# Side-chain swaps in a minibinder against a bacterial tRNA methyltransferase

The target is a bacterial tRNA (adenine(37)-N6)-methyltransferase, possibly a single domain of it. The site is built largely from loops and combines an aromatic patch, an acidic patch and exposed backbone. The binder is a helical protein of 94 residues. All structures and binding effects described here, however plausible, are computed rather than measured.

Target sequence: MMELKLIGKINNTHGFKIDIDEAYKEALTAMDGFGHLIVLWWANQMDNPDMRKIMATEKPYKAGPDTIGIFATRSSFRPNPICISVIDVKGIDYNRGIIYTSYIDAEDGTPVLDIKPYYPCSDVVRETKLPEWCAGLPSCIEDSANFDWSNYFNF

Starting binder: GKKTYKLLERVLKSRGASDDDIKILGKALIKYMEDHGVNTGDPVIMLHMGVTVLLYLRKNGLSVSDFSDKEIKKFVKDFFKNNPHILYRAFFHN

Modelled complex:
């Protein structure tokens, strides 16, 4: 039987933080110097047994096909509502088990499943290939902040 | 349609929405989706929009019942126009 253990939660009071449970604080050892982390979190606010059965969505993008399978999206409505975020690290309080970041797109109290360091040998593909209907998307996270997403979606 | 609306109803009820709140918000979402040529039978789009609006209203001390039908339709339209990043987060960032 596969089992997941929550390692902490998102805390958005007074800035954006990840609170690591006491049982897992030792796993933060030697994280000094990582500027970015990959955070896996559970979309508990969207999770519903019937929503986990969703396999496709209908043309959310202007240039996209009429039907897009849910694995071709980042929607939280999927068999396992696991979401990922890449965050910057503003600091780590090892004694309290707190990771400070500038922003994470998850609500306060959201359960965290795992944290991984972001590093280029595993996480960067210099010449990505995307379907034609993804044309015009920003090429990196930094460029996404000023992108007008309304030009890409049908809404 | 009806299956998607039933999913919306179950999800919003699980988050404490009243039957009236669900009807009012659901009508506004359907109108918005129709105006934009979006399939109203698509649960992914409708539920992302519905949960997002409900959570936003609650964060601001509001409920769907604070709005008339006309007011909530205008709110939904303005909300997504003013927050275009919401669909980015729902489809590309998670």
């Amino acid at each position: 039987m596969m089992e997941l253990k929550l390692i902490g939660k998102i805390n958005n009071t007074h800035g954006f933080k990840i609170d690591i449970d006491e049982a897992y604080k030792e796993a933060l050892t030697a994280m000094d110097g990582f500027g970015h982390l990959i955070v896996l979190w559970w979309a508990n606010q969207m999770d519903n047994p019937d929503m986990r059965k969703i396999m496709a969505t209908e043309k959310p993008y202007k240039a996209g096909p009429d039907t897009i399978g849910i694995f071709a999206t980042r929607s939280s409505f999927r068999p396992n509502p696991i979401c990922i975020s890449v965050i910057d690290v503003k600091g780590i309080d090892y004694n309290r088990g707190i990771i400070y970041t500038s922003y994470i797109d998850a609500e306060d109290g959201t359960p965290v499943l795992d944290i991984k360091p972001y590093y280029p040998c595993s996480d960067v593909v210099r010449e990505t290939k995307l379907p034609e209907w993804c044309a015009g998307l920003p090429s990196c996270i930094e460029d996404s902040a000023n992108f007008d997403w309304s030009n890409y979606f049908n809404f | 349609g009806k299956k998607t609306y039933k999913l919306l109803e179950r999800v919003l009820k699980s988050r404490g929405a009243s039957d009236d709140d669900i009807k009012i918000l659901g009508k506004a979402l359907i109108k918005y989706m129709e105006d934009h040529g979006v399939n109203t039978g698509d649960p992914v789009i409708m539920l992302h929009m519905g949960v997002t609006v409900l959570l936003y209203l609650r964060k601001n001390g509001l409920s769907v019942s604070d709005f008339s039908d006309k007011e909530i339709k205008k709110f939904v339209k303005d909300f997504f126009k003013n927050n275009p990043h919401i669909l980015y987060r729902a489809f590309f960032h998670n």

Each mutant is compared with the reference, the best design up to that point, beginning with the starting binder. Swap positions always refer to the binder.

## 1. Positions 44, 51 and 89

A mutant combining V to M at position 44, V to S at position 51 and R to K at position 89 is disfavored by the calculation. M44 additionally reaches target T73, S75 and F77, and S51 still touches target M46. K89 loses arginine's salt bridge to target D105 and its hydrogen bond to target Y103. That loss is a plausible cause, but the swaps cannot be separated.

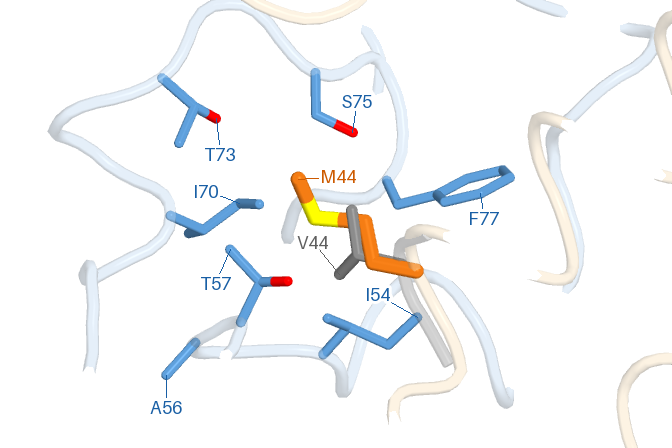
V to M at position 44, with the old side chain in gray, the new one in orange and target residues, including I54, T57 and F77, in blue. Only one of the repeated predictions is pictured each time, with dashes for its possible hydrogen bonds; the text counts only contacts that most of the models share.

## 2. Position 91

F to V at position 91 comes out ahead in the prediction and becomes the reference. Valine keeps the contacts with target P60, Y61 and F153, trades T73 for F155, and extends the backbone hydrogen bonding from target R74 to S75. The gain may reflect how this segment settles against the target more than a need for a small side chain.

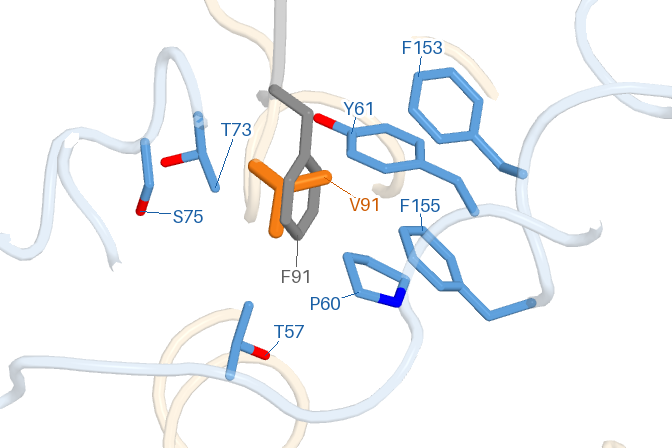
F to V at position 91, with target P60, Y61, F153 and F155.

## 3. Position 89

With R to E at position 89, the mutant is predicted to bind more weakly. Arginine forms salt bridges with target D105 and E107, whereas glutamate places a negative charge beside D105. Attraction probably gives way to repulsion, and R89 is retained.

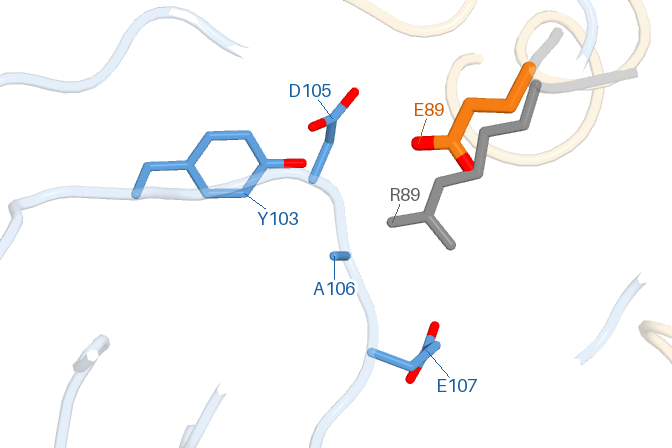
R to E at position 89, with target D105 and E107.

## 4. Position 38

V to L at position 38 leaves the prediction essentially unchanged, so the reference stands. Either side chain rests against target F155 from a binder loop, and the extra carbon finds no new partner.

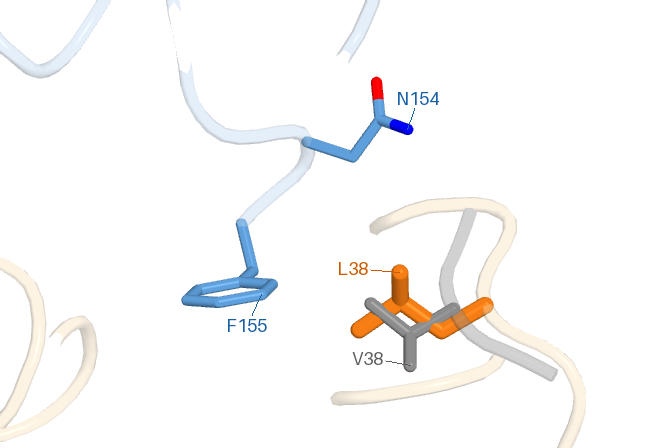
V to L at position 38, with target N154 and F155.

## 5. Position 87

L to Q at position 87, in the binder's last helix, comes out behind in the prediction. Glutamine still touches target F155, but its polar amide probably suits the phenyl ring less well than leucine does. Contacts also disappear between binder V11 and target N48, and between binder H48 and target M46.

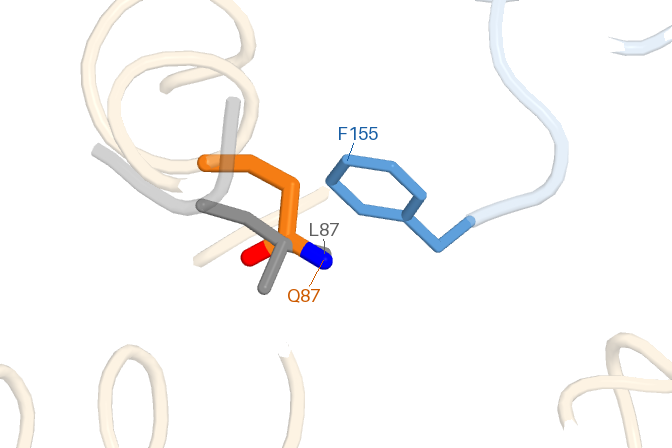
L to Q at position 87, with target F155.

## 6. Position 88

Y to M at position 88, in the same helix, is level with the reference in the calculation and is not kept. Methionine holds on to target W149 and F153 but not F155. An aromatic ring appears dispensable here.

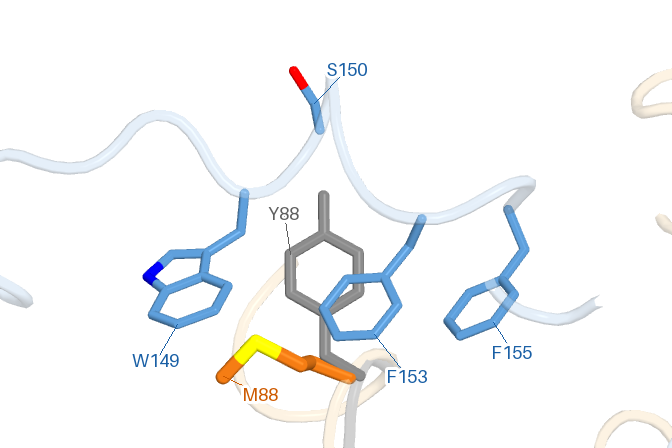
Y to M at position 88, with target W149, F153 and F155.

## 7. Position 88

Y to K at position 88 makes little difference to predicted binding, and tyrosine stays. Lysine lies along target W149 and F153 and forms a salt bridge with target D105. The charge pair may merely offset the lost contact with target F155.

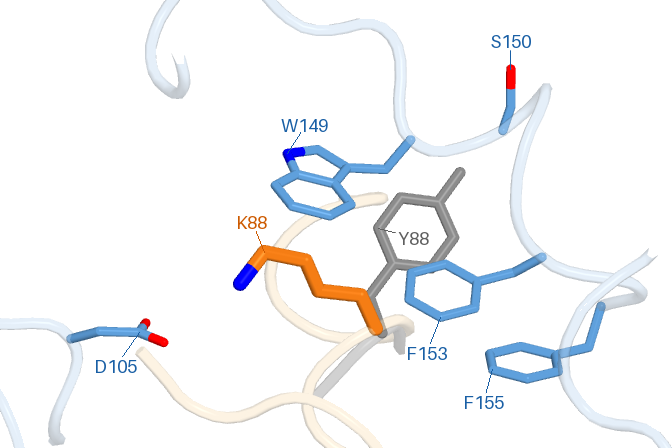
Y to K at position 88, with target D105, W149 and F153.

## 8. Position 15

The mutant with R to Y at position 15, in the first helix, is predicted to bind more tightly and becomes the reference. Arginine hydrogen-bonds to the backbone of target Q45. Tyrosine does so too, while also bonding to the backbone of target D47 and lying against Q45. Its rigid ring may fit this loop better than a flexible, charged chain.

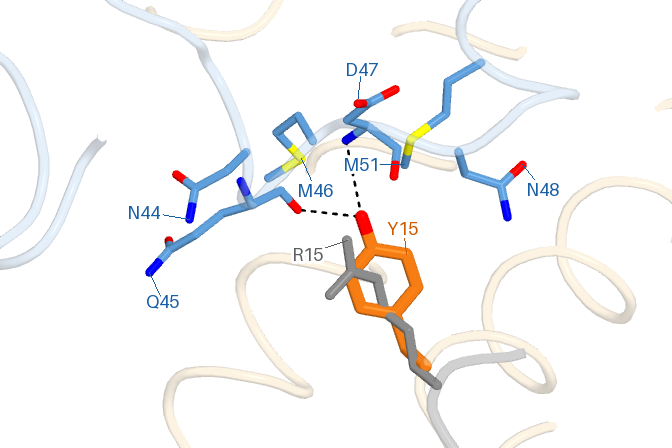
R to Y at position 15, with target Q45 and D47.

## 9. Position 94

N to Y at position 94, the binder's C-terminus, is neutral in the calculation and is not carried forward. Backbone hydrogen bonds to target S85 and D105 give way to packing against target Y103, S144 and W149. The exchange appears roughly even.

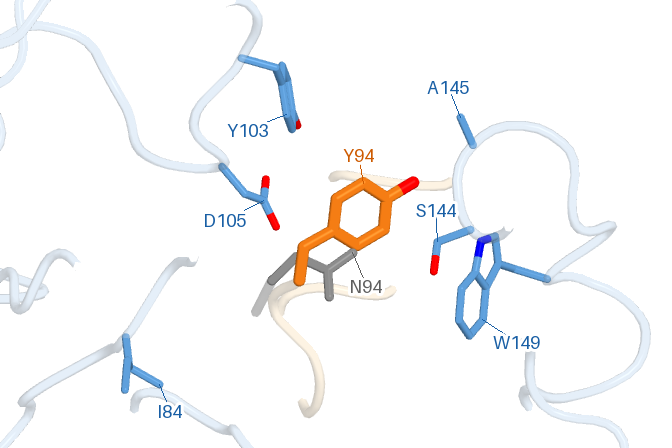
N to Y at position 94, with target Y103, D105, S144 and W149.

## 10. Position 91

The calculation disfavors V to A at position 91. Alanine retains a backbone hydrogen bond to target S75 but loses the one to R74, along with the packing against target P60, Y61, F153 and F155. A methyl group is probably too small for this hydrophobic pocket.

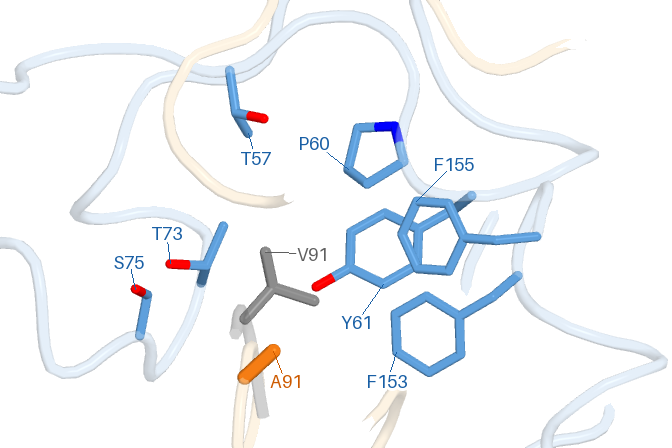
V to A at position 91, with target P60, Y61, F153 and F155.

## 11. Position 87

L to F at position 87 is predicted to bind about as well as the reference, which stays in place. Both residues contact target F155. Together with the glutamine result, this suggests that hydrophobic character matters here and a ring adds little.

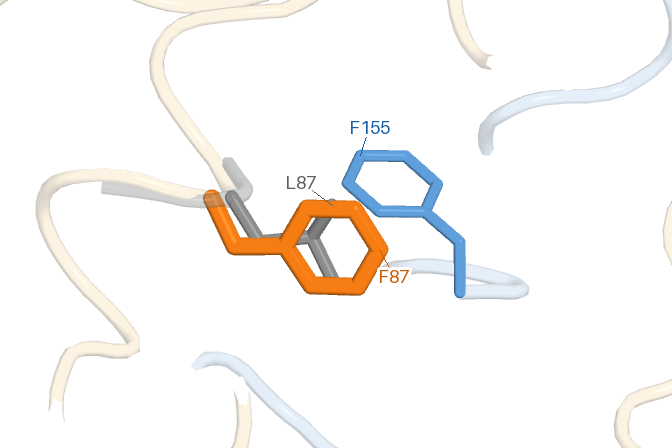
L to F at position 87, with target F155.

## 12. Positions 32, 91 and 94

Together, Y to W at position 32, V to F at position 91 and N to R at position 94 are favored by the calculation, and all three enter the reference. In the second helix, W32 rests against target F155, which tyrosine only grazed. F91 gains target T57 and loses Y61, keeping valine's contact with target F155 and its backbone bonds to R74 and S75. R94 keeps a backbone hydrogen bond to target D105 but not S85. Binder H85 also gains hydrogen bonds to target Y103 and D105.

No single swap can take the credit. Since valine earlier ranked above phenylalanine at position 91, that preference may depend on context, or the other swaps may outweigh it.

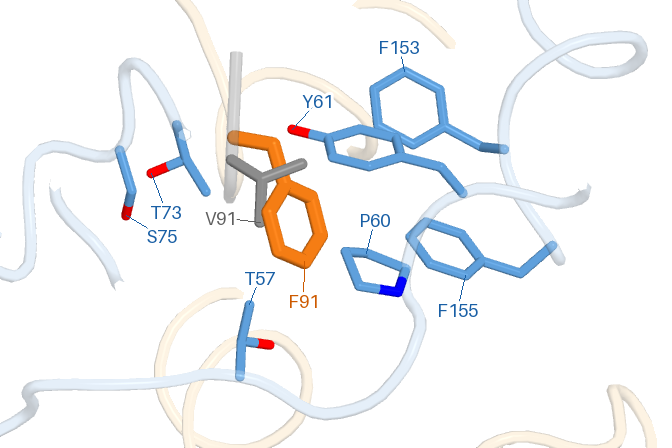
V to F at position 91, with target T57, P60, F153 and F155.

## 13. Position 88

Y to W at position 88 brings no clear change in the prediction and is not adopted. Tryptophan preserves tyrosine's contacts and adds target S150. Binder H85 loses its bonds to target Y103 and D105, which may cancel any benefit.

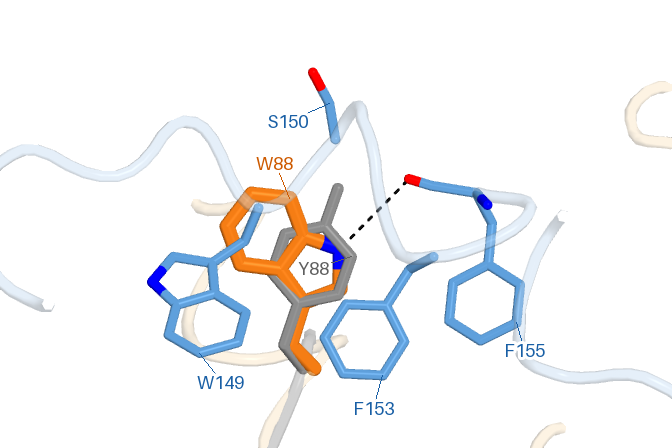
Y to W at position 88, with target W149, S150, F153 and F155.

## 14. Position 91

F to W at position 91 comes out even in the prediction, so phenylalanine remains. The indole hydrogen-bonds to target T57 and reaches target Y61. The contacts do not explain why these additions bring no gain.

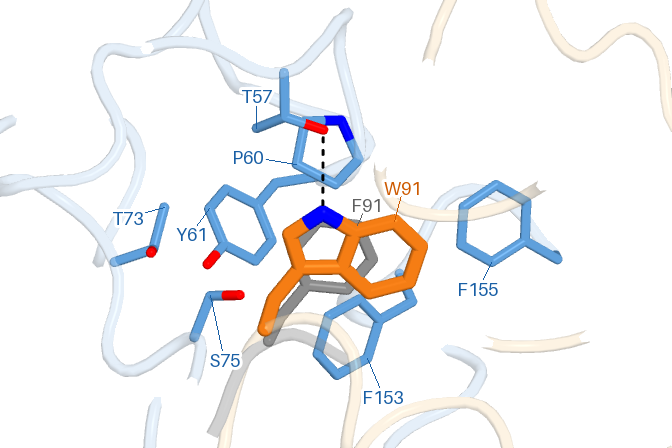
F to W at position 91, with target T57, P60 and Y61.

## 15. Position 91

After F to Y at position 91, predicted binding is about the same and the reference is unchanged. Tyrosine adds a hydrogen bond to target T57 and a contact with target T73, while binder H85 lets go of target Y103 and D105. The pocket seems to accept the three aromatic residues similarly.

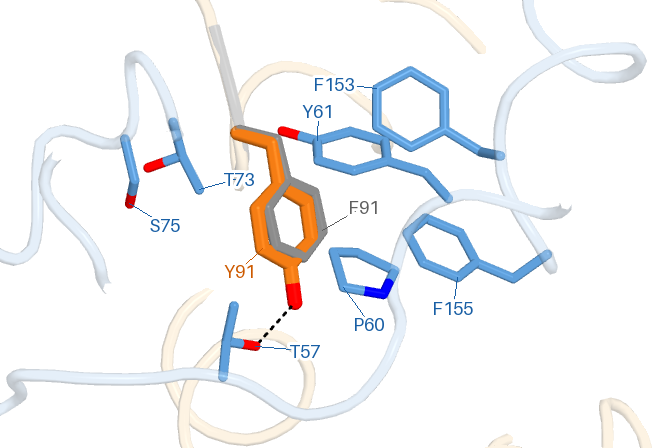
F to Y at position 91, with target T57, P60 and T73.

## The final design

The best design is mutant 12, which comes out far ahead of the starting binder in the prediction and has a confidently modelled interface. It carries R to Y at position 15, Y to W at position 32 and N to R at position 94, with position 91 back at phenylalanine.

Final binder: GKKTYKLLERVLKSYGASDDDIKILGKALIKWMEDHGVNTGDPVIMLHMGVTVLLYLRKNGLSVSDFSDKEIKKFVKDFFKNNPHILYRAFFHR

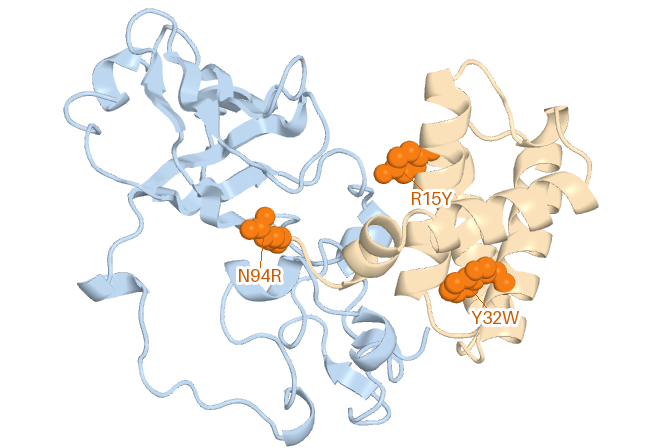
The final complex, with the target in pale blue, the binder in pale orange and side chains that differ from the start as orange spheres.

## What the target wants from a binder

The predictions favor hydrophobic cover for target P60, F153 and F155. Binder position 91 accepts valine or an aromatic residue, with its backbone bonded to target R74 and S75. Position 87 suits leucine or phenylalanine, and position 38 valine or leucine. Binder W32 joins this cluster, although it is favored only as part of a combination.

At the polar parts of the site, the predictions favor arginine at position 89, facing target D105 and E107, and tyrosine at position 15, against the backbone of target Q45 and D47. Positions 88 and 94 appear tolerant, and new contacts there do not by themselves improve predicted binding. The calculation argues against a negative charge at position 89, a polar amide at position 87 and a side chain as small as alanine at position 91.